Target, the bacterial UDP-4-amino-4,6-dideoxy-alpha-D-N-acetyl-D-glucosamine N-acetyltransferase (possibly a single domain of it): MKQIYIYGFSGHGQVVADVARSVGYDEIVFLDDASELKFSPDLPKFDIFIAIGNCKIRQMLQEKVRSAGFNVVNLIHPSAVISSSVKLGRGIAIMPNAVINANALICDGVILNSGSVTEHDCVVGEFAHICPKVALAGNVKVGKRAWIGIGSCVIQGKSIGDDTLIGAGSVIVKDIASNAKAYGNPCKVVSQI

Starting design, a 63-residue minibinder: MTWDEIDERIVEFAGFDADMREYYREKIKKAYEKNGGDLTETQVLELMDALFEDAQAFFFENQ

Co-folded model of the target and the binder:
């Protein structure tokens, strides 16, 4: 019997649970306030995954559970297509139908959400969230904790800075600085965050 | 958590995004008051995660 804690709430937690079942976890134990079981460092040390969409919150919780001695795992849906040369950190979610091409580096805590494409030589920084149907062209760099909104695309060679929020459906054709809120076609910075 | 502790979390996670800070404060204050003036850290993080998803609509509703 293969067991996993899912530390998370909402619909994302349910999607993550489906991925966990698809890779052979028989017993899924949710750790949230709606359940009878809350996180404690004294819990049995099953595998654990942080099923939180918000990048900063996911980072904090992953660091918390790792420091408590839990084994933070990757959850990769079997339908994902991943080049053998991709390098993966820990605590990564790769959702159904995601494509990750040659030499990409996917850092700790990243979410590559449903149907996203990460082309060759991309670097996706720690705890970034690549939302559903996002397309990153070759040699794109995504900063730590960046949120790339659903359906956005990034042309070859561009960088998105740390902690930047890209609104849904954006077309990124220039580098975007850290700590920005940006959206549109073409994508433009609208404020600092 | 006390309200001051909760507000520190709100500032930490919303950063310089004034709209997000005010959105979190408004919604979490209501939950805090409904829960007898106390929320656990997990409850606060759950609320902020859920509220972040709702706040994403802000980009589209102001177009």
């Amino acid at each position: 019997m293969k067991q996993i804690y899912i530390y998370g709430f909402s619909g994302h937690g349910q999607v993550v649970a489906d991925v966990a079942r698809s890779v052979g976890y028989d017993e899924i134990v949710f750790l949230d306030d709606a359940s009878e079981l809350k996180f404690s460092p004294d819990l049995p040390k099953f595998d654990i995954f942080i099923a939180i969409g918000n990048c900063k919150i996911r980072q904090m919780l992953q660091e918390k559970v790792r420091s408590a001695g839990f084994n933070v795992v990757n959850l990769i849906h079997p339908s994902a297509v991943i080049s053998s040369s991709v390098k993966l950190g820990r605590g990564i979610a790769i959702m159904p139908n995601a494509v990750i091409n040659a030499n990409a580096l996917i850092c700790d805590g990243v979410i590559l959400n449903s149907g996203s494409v990460t082309e060759h030589d991309c670097v996706v920084g720690e705890f970034a969230h690549i939302c559903p149907k996002v397309a990153l062209a070759g040699n794109v760099k995504v900063g730590k904790r960046a949120w790339i909104g659903i359906g956005s695309c990034v042309i070859q060679g561009k960088s998105i800075g740390d902690d930047t929020l890209i609104g849904a459906g954006s077309v990124i054709v220039k580098d975007i600085a850290s700590n920005a809120k940006a959206y549109g076609n073409p994508c433009k910075v609208v404020s600092q965050i | 958590m006390t309200w001051d502790e909760i507000d520190e979390r709100i500032v930490e996670f919303a950063g310089f995004d004034a709209d997000m800070r005010e959105y979190y404060r408004e919604k979490i204050k209501k939950a805090y008051e409904k829960n007898g003036g106390d929320l656990t850290e997990t409850q606060v993080l759950e609320l902020m995660d859920a509220l972040f998803e709702d706040a994403q609509a802000f980009f589209f509703e102001n177009q």

The site ran from the target's Tyr7 and acidic Asp32 and Asp33, past a helix bearing Lys56, Ile57, Met60, Leu61 and Lys64, to a patch around Trp147, Leu165 and Tyr183. The binder lay against it mainly through its third helix, with help from the first helix and the loop after it. All structures and effects on binding here were computed, not measured.

Each trial edited the current lead, meaning the best design up to that point, and was compared with it.

## Trial 1: Ala50

Binder Ala50, in the third helix, had no steady contact with the target and was changed to Arg. Relative to the starting design, the edit strengthened the predicted association, and it was carried forward.

Arg50 made no steady contact either, so the contacts did not explain the gain. A positive charge may have suited a helix lying near the target's acidic loop.

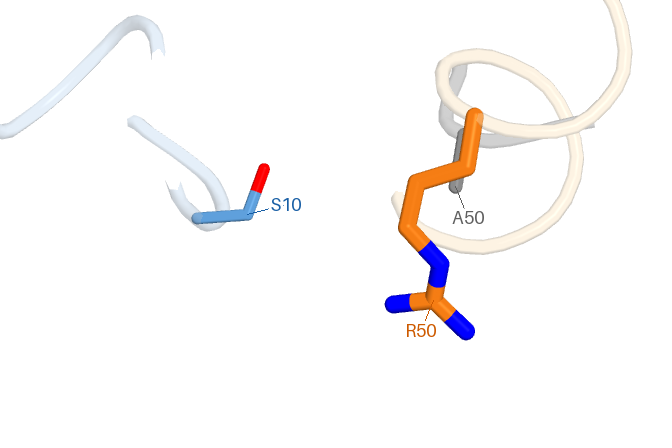
Binder Ala50 to Arg near target Ser10, with the old side chain gray, the new one orange and target residues blue. Dashes in these pictures mark polar contacts in a single prediction; the text goes by what most predictions agree on, which may be fewer bonds.

## Trial 2: Glu46

Binder Glu46, in the third helix, rested against target Phe9 and was changed to Ala. Given this edit, the binder was expected to bind about the same, and the current lead stayed.

Ala46 still touched target Phe9, and binder Phe16 settled against target Ile193. In this pose the carboxylate apparently contributed little.

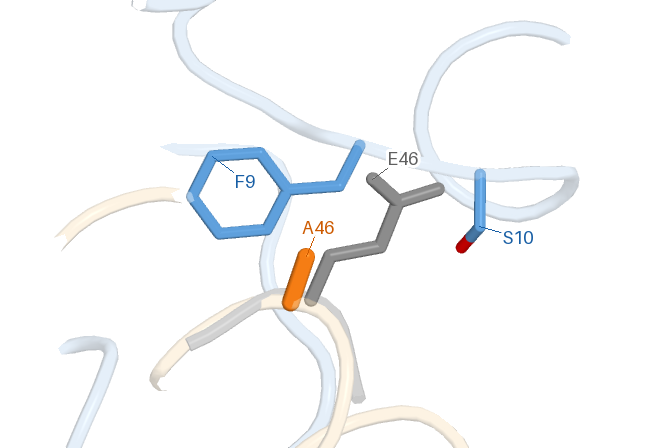
Binder Glu46 to Ala beside target Phe9 and Ser10.

## Trial 3: Phe16

Binder Phe16, a loop residue that only grazed target Ile193, was changed to Gln. Predicted binding went up, and the edit was kept.

Gln16 grazed the same residue, so no new contact accounted for the result. A polar side chain may simply have suited a position that the target hardly covered.

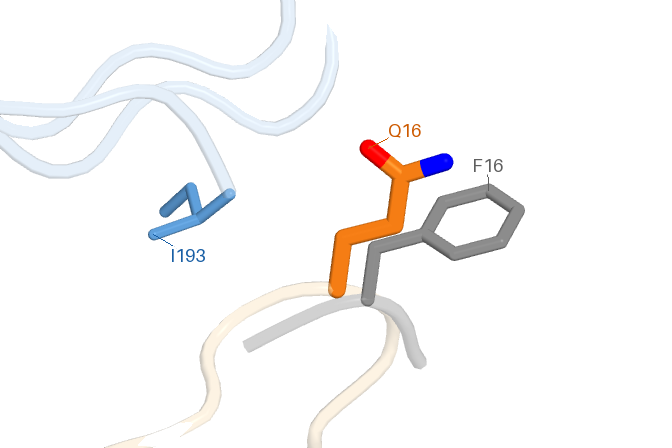
Binder Phe16 to Gln beside target Ile193.

## Trial 4: Leu45, Gln56 and Phe59

The edits, all in the binder's third helix, were Leu45 to Thr, Gln56 to Phe and Phe59 to Glu. Leu45 had packed against target Ile57, Met60 and Leu61, Gln56 had brushed target Trp147 and Leu165, and Phe59 had leaned on target Lys181. Together they greatly weakened the predicted association and were discarded.

The variant could not be placed reliably on the target. Replacing two hydrophobic contact residues with polar ones was a plausible cause, though no edit could be singled out.

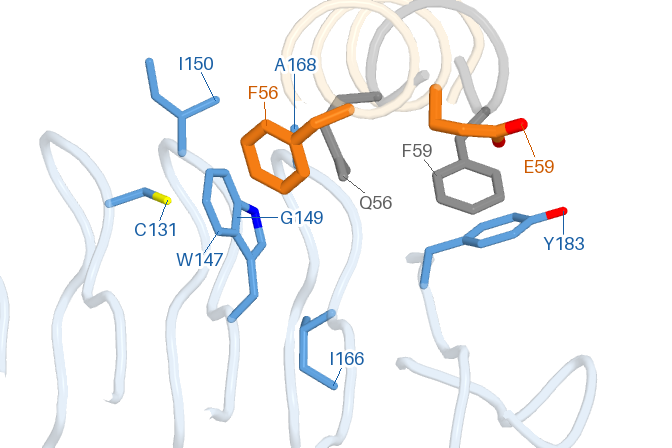
Binder Gln56 to Phe and Phe59 to Glu, overlaid on the current lead's pose near target Trp147, Ile166 and Tyr183.

## Trial 5: Phe13, Asp17 and Phe59

Binder Phe13, in the first helix against target Lys56, Ile57 and Met60, was changed to Trp. Loop residue Asp17, which formed a salt bridge with target Lys181 and touched target Ile193, also became Trp, and Phe59, against that same lysine, became Glu. With these edits the binder was expected to bind far worse, and none was kept.

Again no dependable pose emerged. Crowding by the large indole rings, the lost salt bridge or the loss of Phe59 could each have contributed.

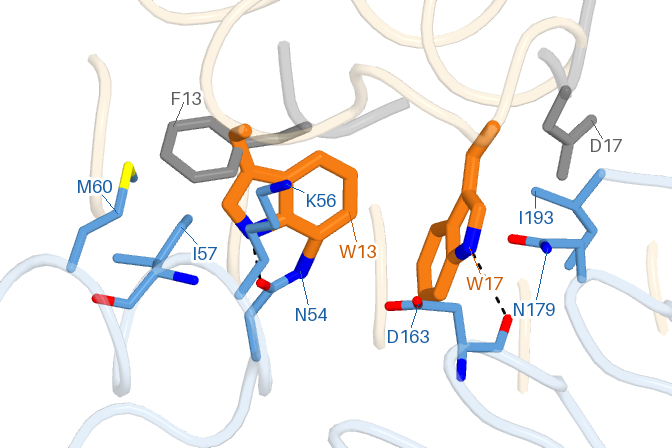
Binder Phe13 to Trp and Asp17 to Trp, with target Lys56, Ile57, Met60 and Ile193.

## Trial 6: Leu47, Gln56 and Asn62

The edits, all in the binder's third helix, were Leu47 to Tyr, Gln56 to Met and Asn62 to Glu. Only Gln56 had reached the target, lightly touching its Trp147 and Leu165. Predicted binding rose, and all three edits entered the current lead.

Met56 packed against both target residues, while Tyr47 and Glu62 made no steady contact. A flexible, nonpolar side chain probably suited this greasy patch better than an amide, although the methionine was not tested alone.

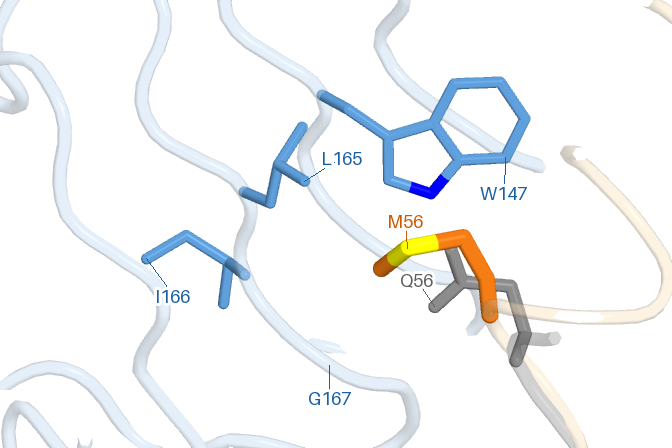
Binder Gln56 to Met beside target Trp147 and Leu165.

## Trial 7: Met48

Binder Met48, in the third helix, just reached target Ile57 and was changed to Ile. Relative to the current lead, this weakened the modelled association, so Met48 stayed.

Ile48 packed against target Ile57 and binder Asp49 against target Asn54, but binder Thr42 lost its hydrogen bond and packing with target Tyr7. The stiffer, branched side chain may have shifted the helix. Closer local contact did not guarantee a better design.

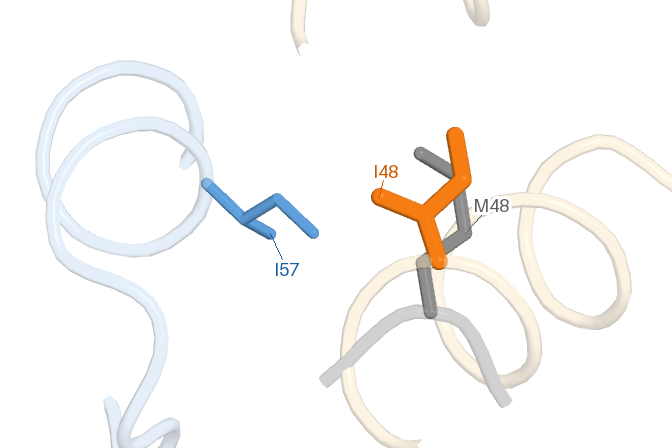
Binder Met48 to Ile beside target Ile57.

## Trial 8: Thr42

Binder Thr42, early in the third helix, hydrogen-bonded to target Tyr7 and packed against it and target Asp32. With Ser in its place, the binder was predicted to bind much as before, and Thr42 was retained.

Ser42 only brushed target Tyr7 and Asp33. The threonine's hydrogen bond thus seemed dispensable, which made its loss a doubtful explanation for trial 7.

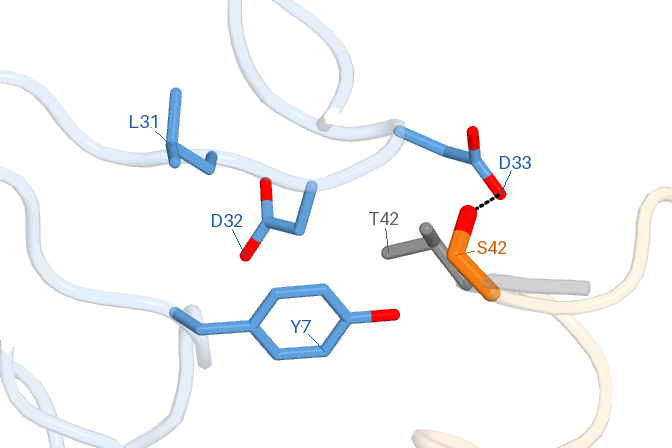
Binder Thr42 to Ser near target Tyr7, Asp32 and Asp33.

## Trial 9: Phe13, Glu41 and Phe52

The binder edits were Phe13 to Trp, Glu41 to Gln and Phe52 to Val. Phe13 had lain against target Lys56, Ile57 and Met60. In the third helix, Glu41 had formed a salt bridge with target Lys64, and Phe52 had covered target Asn54, Trp147 and Leu165. Predicted binding fell sharply, and the current lead stood.

No trustworthy pose was found. The edits enlarged one contact residue, neutralized another and shrank a third, and any of these could have been responsible.

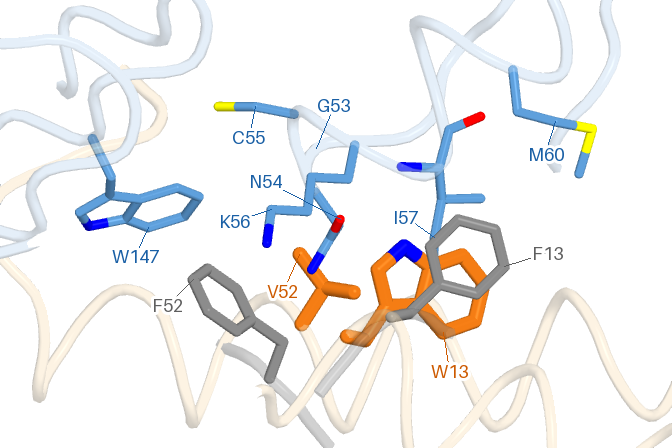
Binder Phe13 to Trp and Phe52 to Val, overlaid on the current lead's pose near target Asn54, Ile57, Met60 and Trp147.

## Trial 10: Phe13 and Phe52

Binder Phe13, against target Lys56, Ile57 and Met60, was changed to Ile, and Phe52, against target Asn54, Trp147 and Leu165, to Trp. The pair strengthened the predicted association and was carried forward.

Ile13 kept the same partners, while Trp52 lay across target Gly53, Asn54 and Trp147. Binder Arg9 gained contact with target Met60 and Glu46 with target Asp32, and Gln43 formed a hydrogen bond to target Asp33. Binder Asp17 lost its salt bridge, and Thr40 let go of target Asp33. A smaller residue at 13 and a broader ring at 52 may have reseated the binder, but their shares could not be separated.

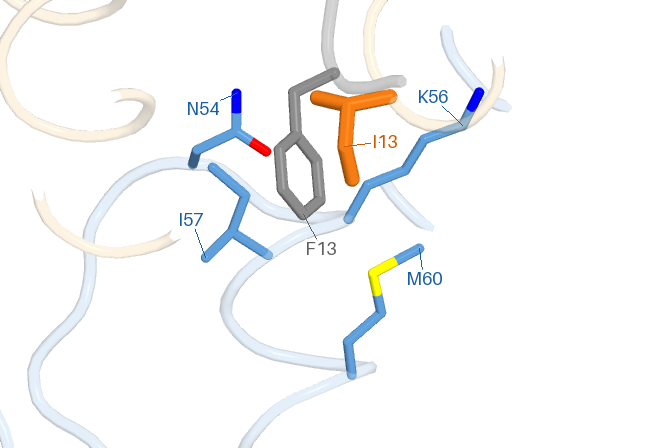
Binder Phe13 to Ile beside target Lys56, Ile57 and Met60.

## Trial 11: Glu46

Binder Glu46 was again changed to Ala. By now it hydrogen-bonded to target Tyr7 and the backbone of target Asp33, and packed against Tyr7, Asp32 and Asp33 despite sharing the aspartates' charge. Given this edit, the binder was expected to bind worse, so Glu46 stayed.

Ala46 touched only target Phe9, and binder Gln43 lost its hydrogen bond to target Asp33. The glutamate's hydrogen bonds, absent in trial 2, apparently outweighed the charge repulsion. The same edit could therefore have different effects in different leads.

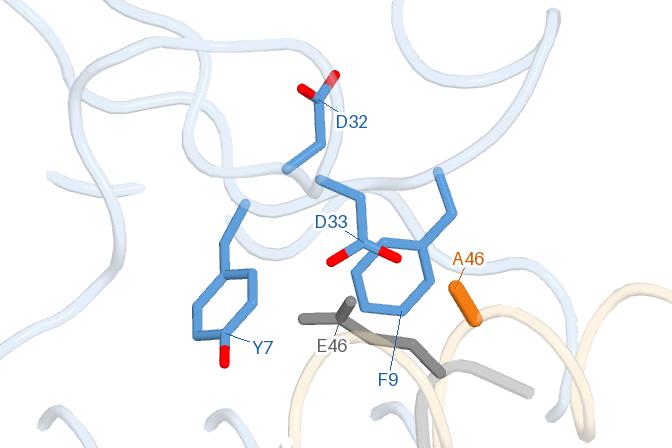
Binder Glu46 to Ala among target Tyr7, Phe9, Asp32 and Asp33.

## Trial 12: Asn35, Glu46 and Phe60

The binder edits were Asn35 to His, Glu46 to Ala and Phe60 to Tyr. Asn35, in the second helix, had no steady target contact, Glu46 held target Tyr7 and the acidic loop, and Phe60, late in the third helix, packed against target Trp147 and Gly167. Predicted binding went down, and the edits were dropped.

Neither His35 nor Ala46 held the target. Tyr60 hydrogen-bonded to target Trp147 and touched Gly167 and Ala168, and binder Asp17 regained its salt bridge. Since Ala46 alone had been unfavorable in this lead, it could have explained the decline, leaving the tyrosine's value unknown.

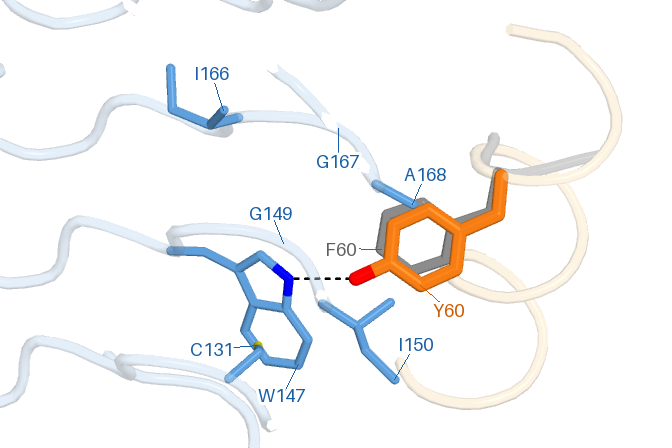
Binder Phe60 to Tyr near target Trp147, Gly167 and Ala168.

## Trial 13: Glu41, Glu46 and Phe59

The binder edits were Glu41 to Ser, Glu46 to Lys and Phe59 to Pro. Glu41 had paired with target Lys64, Glu46 had bonded to target Tyr7 and Asp33, and Phe59 now packed against target Leu165, Gly167, Lys181 and Tyr183. Relative to the current lead, the set greatly weakened the modelled association and was discarded.

Ser41 and Pro59 had no steady contacts, and Lys46 lay against target Phe9 without pairing with the aspartates. Binder Gln63 also lost its hold on target Gly167 and Ala168. Proline may have disrupted the end of the helix, but all three edits removed contacts.

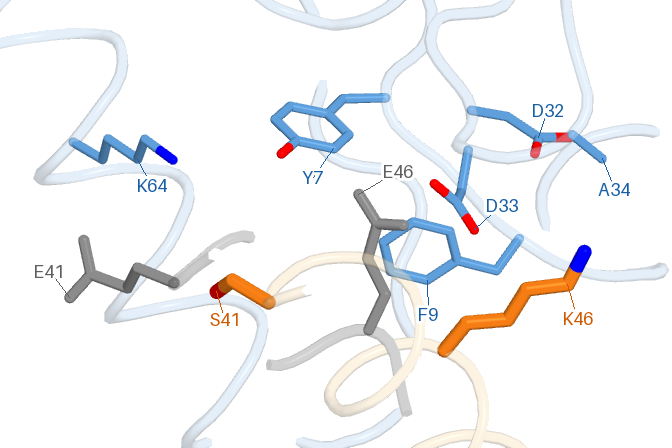
Binder Glu46 to Lys and Glu41 to Ser, with target Tyr7, Phe9, Asp32, Asp33 and Lys64.

## Trial 14: Glu41 and Gln63

Binder Glu41, the partner of target Lys64, was changed to Phe, and the C-terminal Gln63 to Ser. Gln63 had packed against target Gly167, Ala168 and Tyr183 and hydrogen-bonded to the Ala168 backbone. With both edits the binder was expected to bind much worse, and neither was kept.

Phe41 traded the salt bridge for packing against target Met60, Leu61 and Lys64, while Ser63 made no steady contact. Binder Gln43 and Glu46 lost their hydrogen bonds to target Asp33. Either end of the interface could have been the cause.

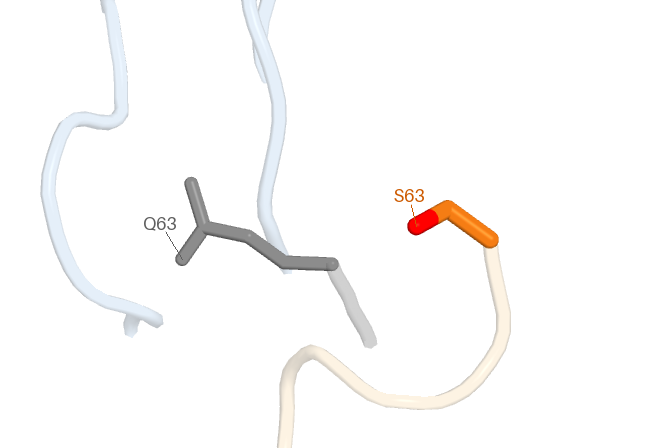
Binder Gln63 to Ser, with the current lead overlaid on the variant's pose and no target residues drawn.

## Trial 15: Gly15

Binder Gly15, in the loop after the first helix, skimmed target Lys56 and was changed to Ile. Predicted binding dropped steeply, so the glycine stayed.

Ile15 had no steady target contact. Binder Ile13 lost target Lys56, and Gln43 and Glu46 loosened their hold on target Asp33, although Arg50 gained a salt bridge to it and Thr42 bonded to target Tyr7. Glycine allows backbone angles that isoleucine resists, so the loop had probably been distorted.

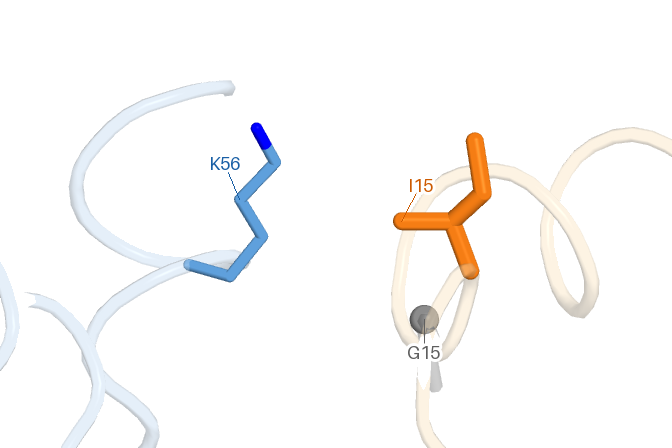
Binder Gly15 to Ile near target Lys56.

## Trial 16: Arg9 and Phe60

Binder Arg9, in the first helix against target Met60, was changed to Lys, and Phe60, against target Trp147 and Gly167, to Gln. The pair weakened the predicted association and was not carried forward.

Lys9 still touched target Met60. Gln60 left target Trp147 for Gly167, Tyr183 and a hydrogen bond to the Ala168 backbone. Binder Asp17 regained its salt bridge, and Thr40 bonded to target Asp33 in place of Gln43 and Glu46. Lost aromatic packing was a plausible cause, though it was not isolated.

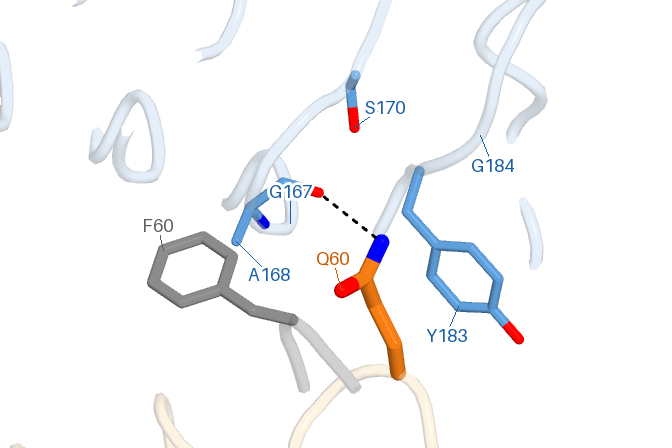
Binder Phe60 to Gln, with the current lead overlaid on the variant's pose near target Gly167, Ala168 and Tyr183.

## Trial 17: Gln63

Binder Gln63, which lay against target Gly167, Ala168 and Tyr183 and bonded to the Ala168 backbone, was changed to Ser on its own. Given this edit, the binder was expected to bind far worse, and Gln63 stayed.

Ser63 had no steady contact, and binder Phe59 came away from target Leu165, Gly167 and Tyr183, while Gln16 and Phe60 picked up minor packing elsewhere. The longer glutamine apparently pinned down the end of the helix. Its loss could have accounted for trial 14 without any effect of Phe41.

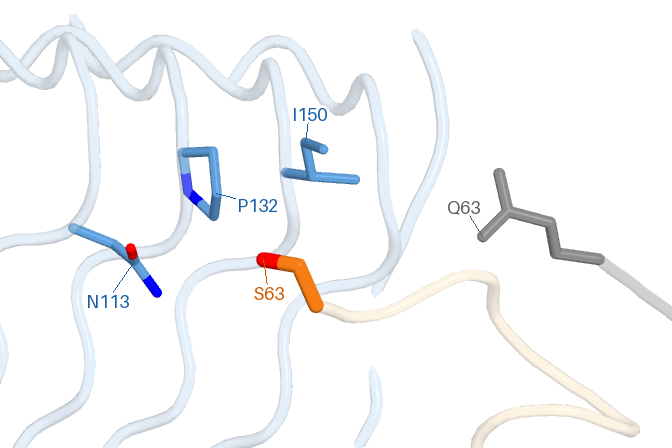
Binder Gln63 to Ser, with the current lead overlaid on the variant's pose near target Asn113, Pro132 and Ile150.

## The resulting design

The best design overall came from trial 10: MTWDEIDERIVEIAGQDADMREYYREKIKKAYEKNGGDLTETQVLEYMDRLWEDAMAFFFEEQ

It carried Phe13 to Ile, Phe16 to Gln, Leu47 to Tyr, Ala50 to Arg, Phe52 to Trp, Gln56 to Met and Asn62 to Glu. It was predicted to bind far better than the starting design, with a confidently modelled interface.

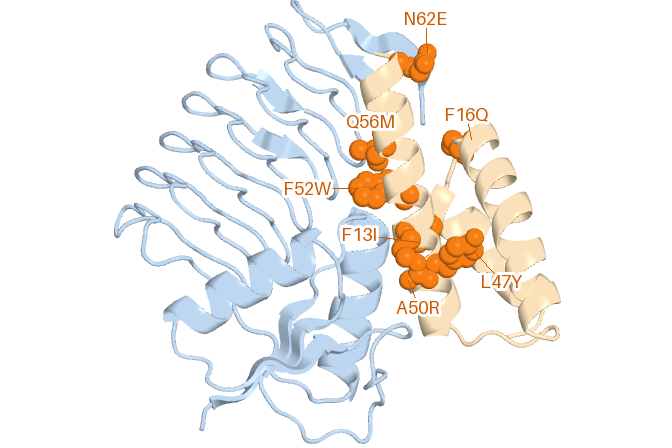
The whole final complex, with the target pale blue, the binder pale orange and side chains that differ from the start as orange spheres.

## What this target wants from a binder

The predictions favored two hydrophobic contact areas. Binder Ile13 and Leu45 covered the target helix around Ile57, while Trp52, Met56, Phe59 and Phe60 covered the surface from target Gly53 across Trp147 and Leu165 to Tyr183. Aliphatic side chains suited the first area, and aromatic rings with a flexible methionine the second, though these preferences rested on combined edits.

Single edits supported long polar side chains at either end of the third helix: Glu46 bonding to target Tyr7 and the Asp33 backbone, and Gln63 reaching the target's Ala168 backbone. They also favored Gly15, Gln16, Met48 and Arg50, which barely met the target, if at all. Binder Glu41 paired with target Lys64 and Asp49 bonded to the target's Asn54 backbone, but neither was tested alone. The Asp17 salt bridge appeared expendable.

The predictions argued against shortening Glu46 or Gln63 in the final pose, and against isoleucine at binder positions 15 and 48. Less certainly, they disfavored Trp at 13, Thr at 45, Val at 52, and Glu or Pro at 59, all seen only alongside other edits.